A nanobody against Gll3226

The starting design is a nanobody (VHH) that sets all three CDR loops against a patch of strands and adjoining loops on its target, the Gll3226 protein from Actinomycetes. All structures and outcomes here are computed, with no experiment behind them. Residues are numbered sequentially along each chain, not by an antibody scheme.

Target: MSERNKAAARTVFSVWNTGDLGRLDEIIAPDAVHHDPYDPHGGEGLAGLKKAIESSRRLYPDLDIRVEDQIAEGDRVATRWVAAMTRDGTLRSVAGITIDRFEAGKIVEAWRSMDMLGLVRAEGADRRRTDA

Starting design: QVQLVETGGGLVQPGGSLRLSCTASGFSFSNFFMNWVRQAPGKGLEWLSSITAFLGRTTYADSVKGRFTISRDNAKNTLYLQMNSLQPDDTAVYFCARGPGLGTVKGLDYWGQGTQVTVSS

The binder's CDR2 gathers around target D64, hydrogen bonding to it through the T52 side chain and the backbone of A53, F54 and L55. In CDR1, F33 lies against target D62, D64, A84 and L91. In CDR3, P100, G101 and L102 cover target P61, D62 and T86. Each step is compared with the reference, meaning the best design so far.

The first step modifies the binder through G101A, and its predicted affinity falls. The glycine backbone hydrogen bonds to target D62, whereas the alanine variant cannot be placed reliably. The added methyl may be awkward for the loop in this sequence context, but the contacts do not establish a cause.

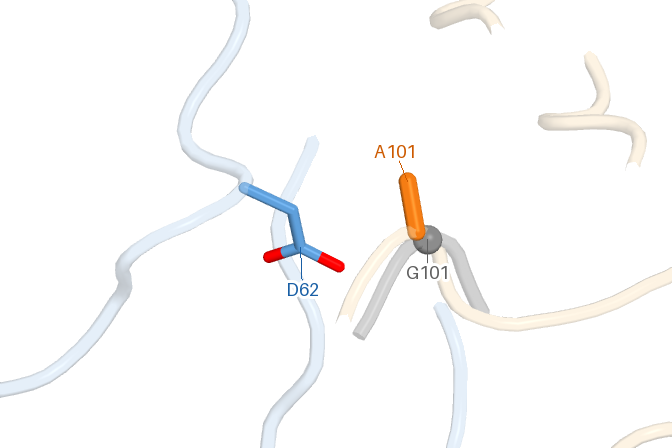
Binder edit G101A beside target D62, with the old side chain gray, the new one orange and target residues blue. The close-ups each come from a single predicted structure, whose polar contacts are dashed; the discussion ignores those that don't recur across predictions.

In predicted binding, S28T/F33N is a long way behind the reference. Binder S28 has no steady contact, while F33 sits within the interface, and the variant has no dependable pose. Losing the ring's packing is the likelier cause, though the edits are not separated.

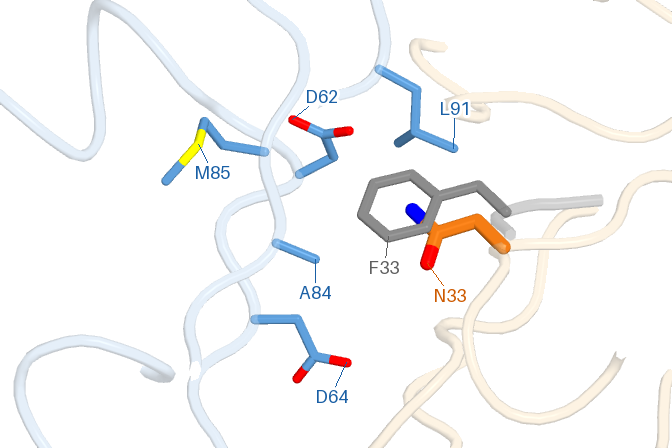
F33N among target D62, D64, A84, M85 and L91.

Grafting F33H onto the reference greatly improves its modelled grip. Histidine still rests against target D62 and L91 and adds a hydrogen bond to the D62 backbone, while binder F32 gains contact with target L91. A ring that can also hydrogen bond appears to suit this partly polar site. F33H is carried forward.

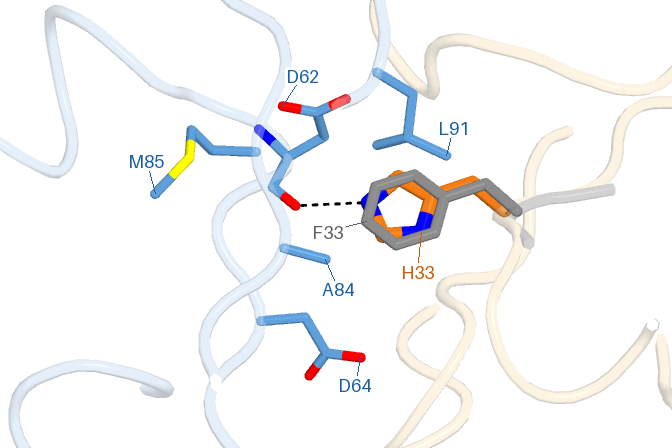
F33H among target D62, D64, A84, M85 and L91.

With F54V/L55D, predicted affinity falls sharply. In the reference, binder F54 spreads across target D64, R66, V82, A83 and A84, and L55 lies against target N17 and D64. The variant finds no convincing placement. Valine probably covers too little of the strands, and aspartate may repel target D64.

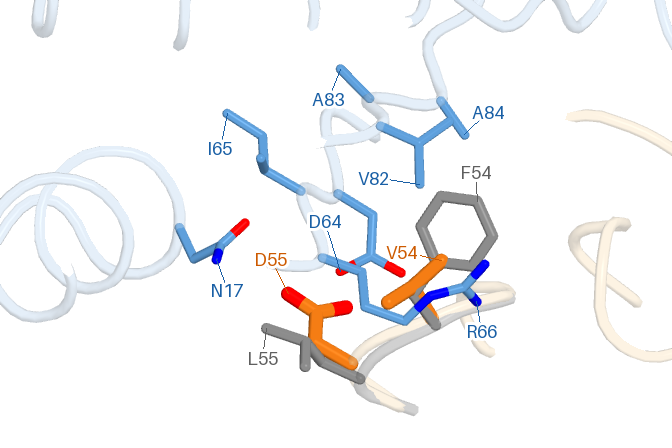
F54V/L55D laid onto the earlier pose, near target N17, D64, R66, V82 and A84.

For computed binding, H33N/G56Y is a large setback, and the pose becomes uncertain. The binder gives up its ring against target D62 and L91, and gains a bulky tyrosine where glycine only grazed target D64. Lost packing, crowding or both could be responsible.

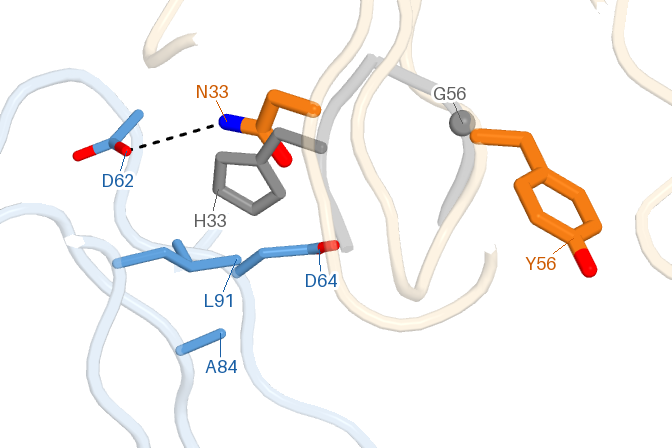
H33N/G56Y with target D62, D64, A84 and L91.

Putting R57Q into the reference greatly loosens its predicted grip. Binder R57 lies near the target's own R57, so removing a positive charge might seem helpful, yet the glutamine variant has no reliable pose. That contact does not explain the result.

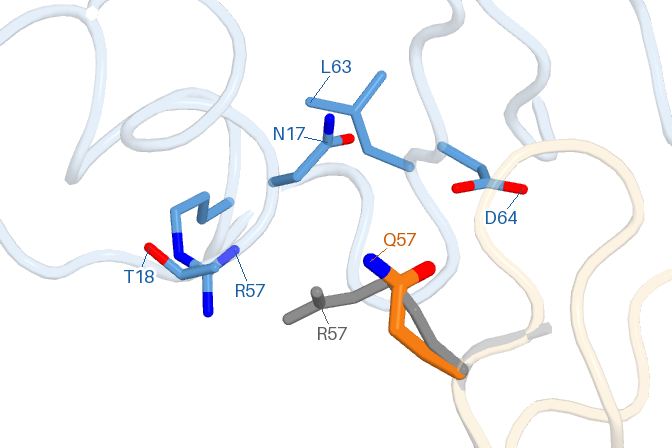
R57Q laid onto the earlier pose, near target N17, T18, R57, L63 and D64.

The next step introduces L55S, and predicted affinity rises. Leucine lay against target N17 and D64; serine keeps the backbone hydrogen bond to D64 and adds one from its hydroxyl. Binder R57 gains a bond to the backbone of target P61, while binder A53 loses its bond to D64. A small donor seems a better neighbour for the carboxylate than a hydrocarbon. L55S joins the reference.

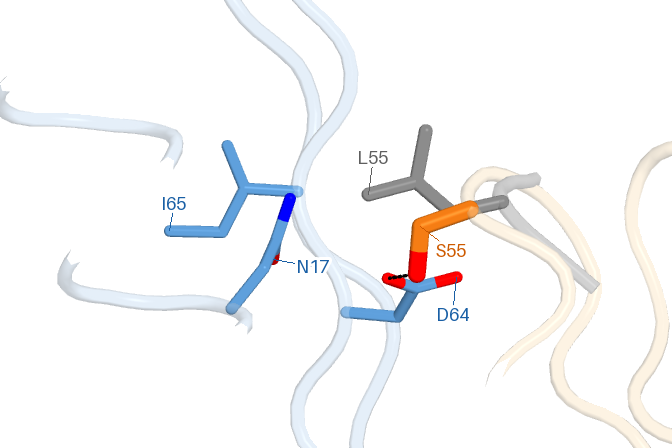
L55S beside target N17, D64 and I65.

In modelled binding, H33R ranks far below the reference. Histidine fits against target D62 and L91 and bonds to the D62 backbone, but with arginine no trustworthy pose emerges. Although the site is acidic, it seems to need a compact ring more than a long, positive side chain.

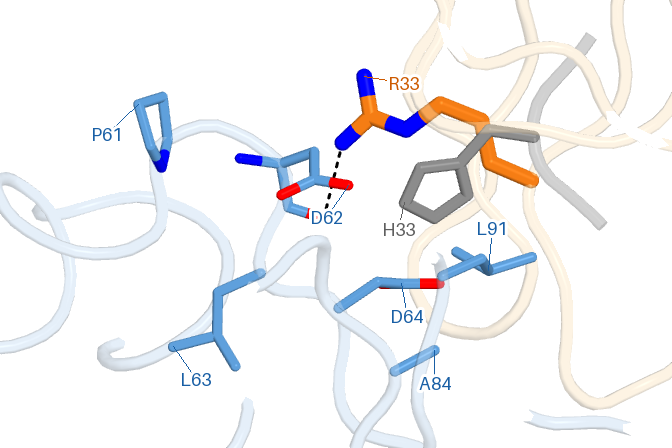
H33R among target P61, D62, L63, D64, A84 and L91.

Adding L102H to the reference weakens its expected hold considerably. Leucine nestles against target P61, D62 and T86, whereas histidine only brushes P61 and T86. Binder R57 also loses its salt bridge to target D64. This spot appears to prefer aliphatic packing to a polar ring.

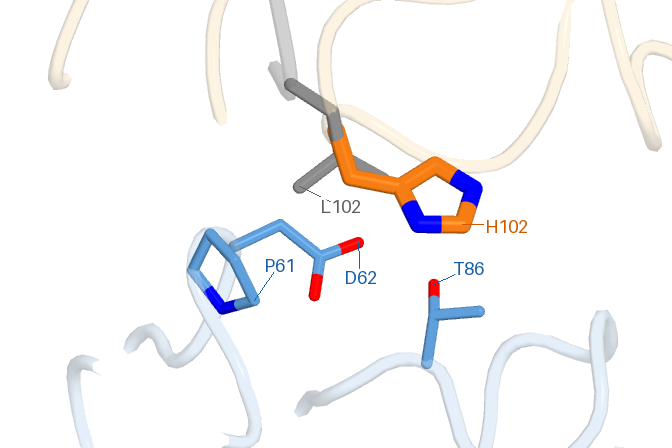
L102H beside target P61, D62 and T86.

When the binder takes T52N/R57S, its computed affinity drops steeply. Binder T52 hydrogen bonds to target D64, and binder R57 forms the salt bridge while bonding to the backbone of target N17, P61 and L63. The variant cannot be positioned with confidence, plausibly because both edits disturb this polar network.

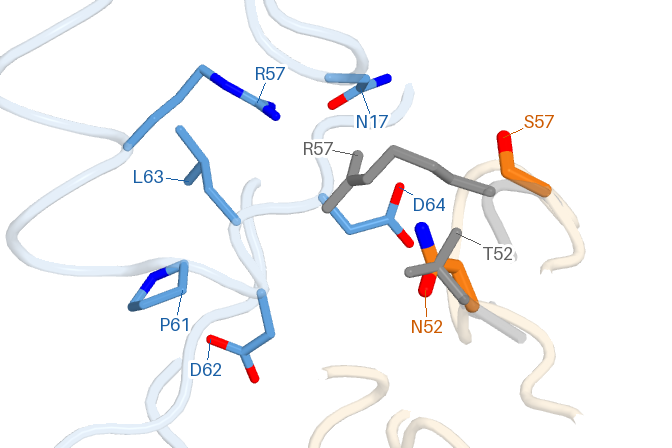
T52N/R57S with target N17, R57, P61, D62, L63 and D64.

As for H33N/S55T, predicted binding is far poorer than in the reference, with no settled pose. Threonine retains a hydroxyl that could reach target D64, though its methyl might crowd the turn. Asparagine again removes the ring beside target D62 and L91, so the loss cannot be pinned on threonine.

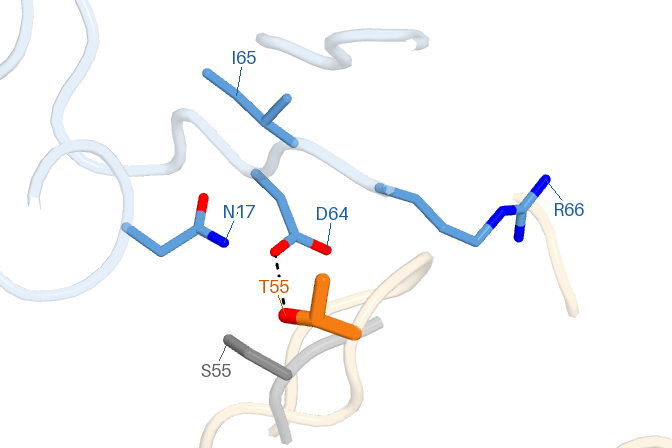
S55T beside target N17, D64, I65 and R66.

Grafting A53L/S55G onto the reference loosens its modelled grip a great deal. Leucine lies against target D64 and A84, where alanine hardly reached D64, but glycine keeps only the backbone bond to that aspartate. Nearby bonds rearrange: binder H33 switches from the backbone of target D62 to its side chain, and binder R57 releases target N17. The added packing apparently cannot offset the missing hydroxyl and these shifts.

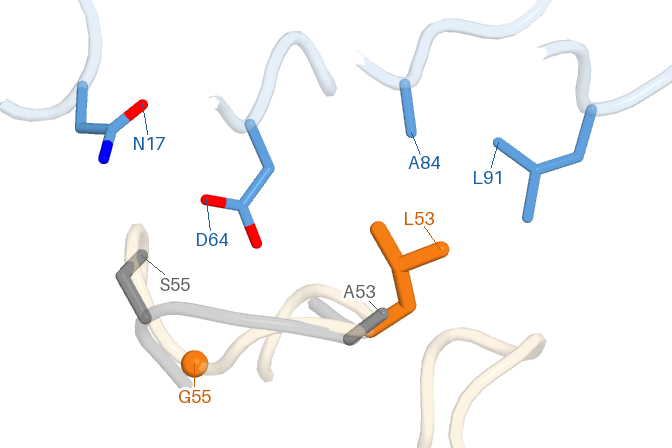
A53L/S55G with target N17, D64, A84 and L91.

With R57S alone, predicted affinity falls sharply. Serine merely skims target N17, giving up arginine's salt bridge to target D64 and its bonds to the target backbone. Binder A53 regains its bond to D64, but arginine's reach and multiple donors seem worth much more, even near a like charge.

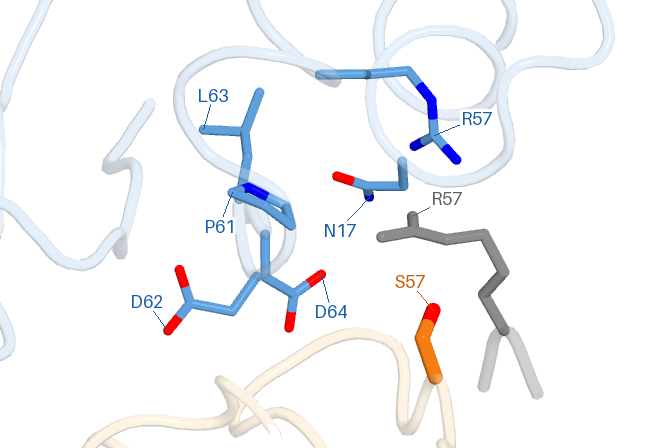
R57S with target N17, R57, P61, D62, L63 and D64.

In terms of predicted binding, F32G/G101A is an improvement over the reference. Binder position 32 gives up most of its contact with target L91, and A101 keeps the backbone bond to target D62, so the contacts offer no clear explanation. G101A alone hurt the starting design, which suggests that either its effect depends on context or F32G outweighs it. Both edits are carried forward.

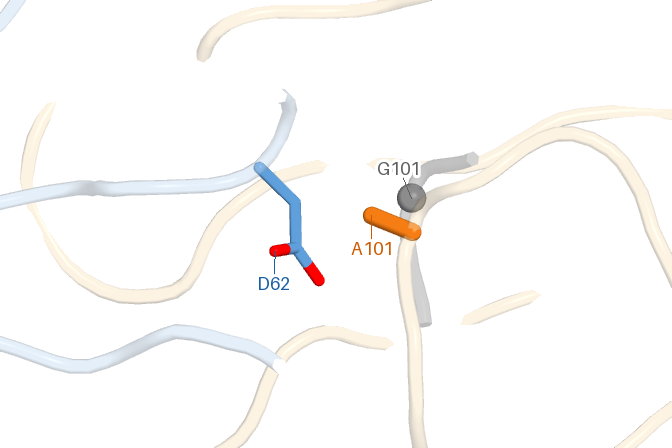
G101A beside target D62.

Placing G32F/H33N on the reference greatly weakens its computed hold. Binder F32 again meets target L91, but N33 bonds to the side chain of target D62 instead of its backbone and lacks histidine's packing on target D62, A84 and L91. Binder F54 also loses target A83, and the salt bridge to target D64 disappears. Every variant containing N33 has fared badly, which implicates it, although it never appears alone.

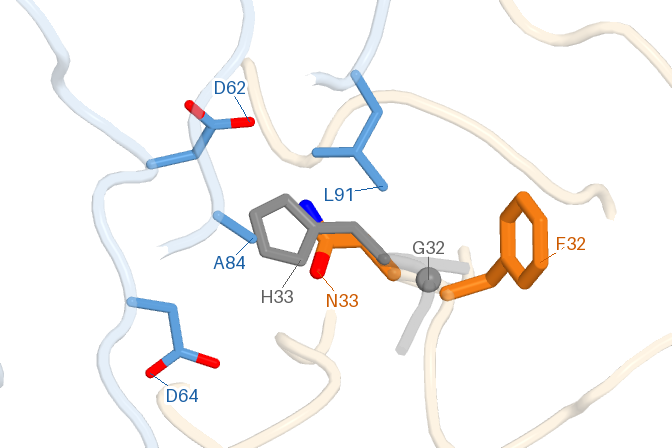
G32F/H33N with target D62, D64, A84 and L91.

The binder is then modified through G107Y, and its predicted affinity falls. Tyrosine presses against target G89, which glycine scarcely reached, and the pose shifts. The new contact may come at the cost of the fit elsewhere.

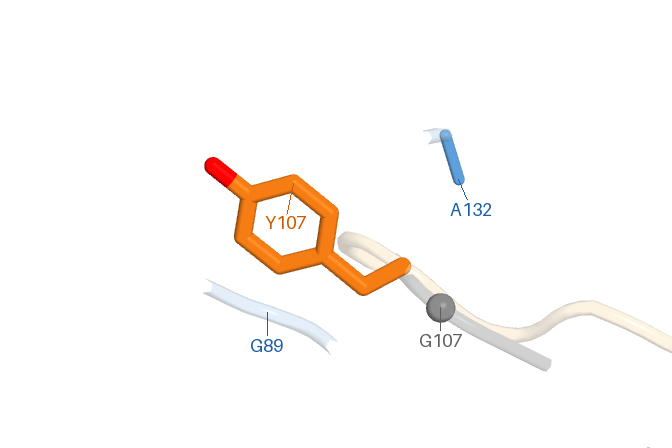
G107Y near target G89 and A132.

The best design overall carries F32G/F33H/L55S/G101A. It is predicted to bind far better than the start, and its interface is modelled with confidence.

Final design: QVQLVETGGGLVQPGGSLRLSCTASGFSFSNGHMNWVRQAPGKGLEWLSSITAFSGRTTYADSVKGRFTISRDNAKNTLYLQMNSLQPDDTAVYFCARGPALGTVKGLDYWGQGTQVTVSS

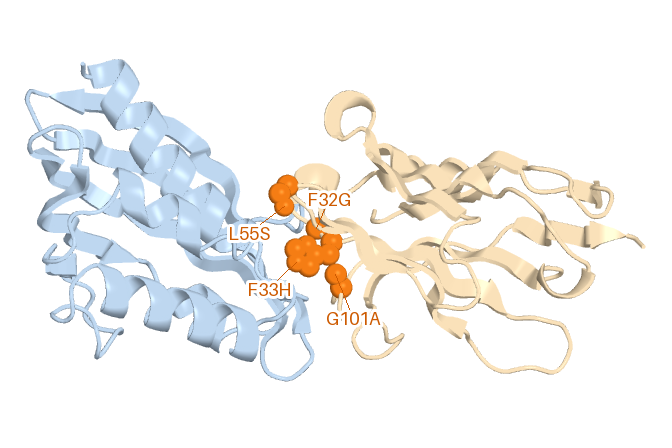
The final complex, with the target pale blue, the binder pale orange and side chains that differ from the start as orange spheres.

The predictions favor a binder that surrounds target D64 with polar partners: threonine at 52, serine at 55 and arginine at 57, which also reaches the backbone of target N17, P61 and L63. At target D62, they favor histidine at binder position 33, combining ring packing with a hydrogen bond, and a backbone bond from position 101. Around this polar centre, the binder's aromatic F54 covers the target strands, and its nonpolar P100 and L102 meet target T86. Binder G32 and A101 are supported only as a pair.

The predictions argue against shortening binder R57, placing arginine at 33 or histidine at 102, and adding tyrosine's bulk at 107. With less certainty, because the edits came in pairs, they also disfavor asparagine at 33, a smaller side chain at 54, and aspartate or glycine at 55.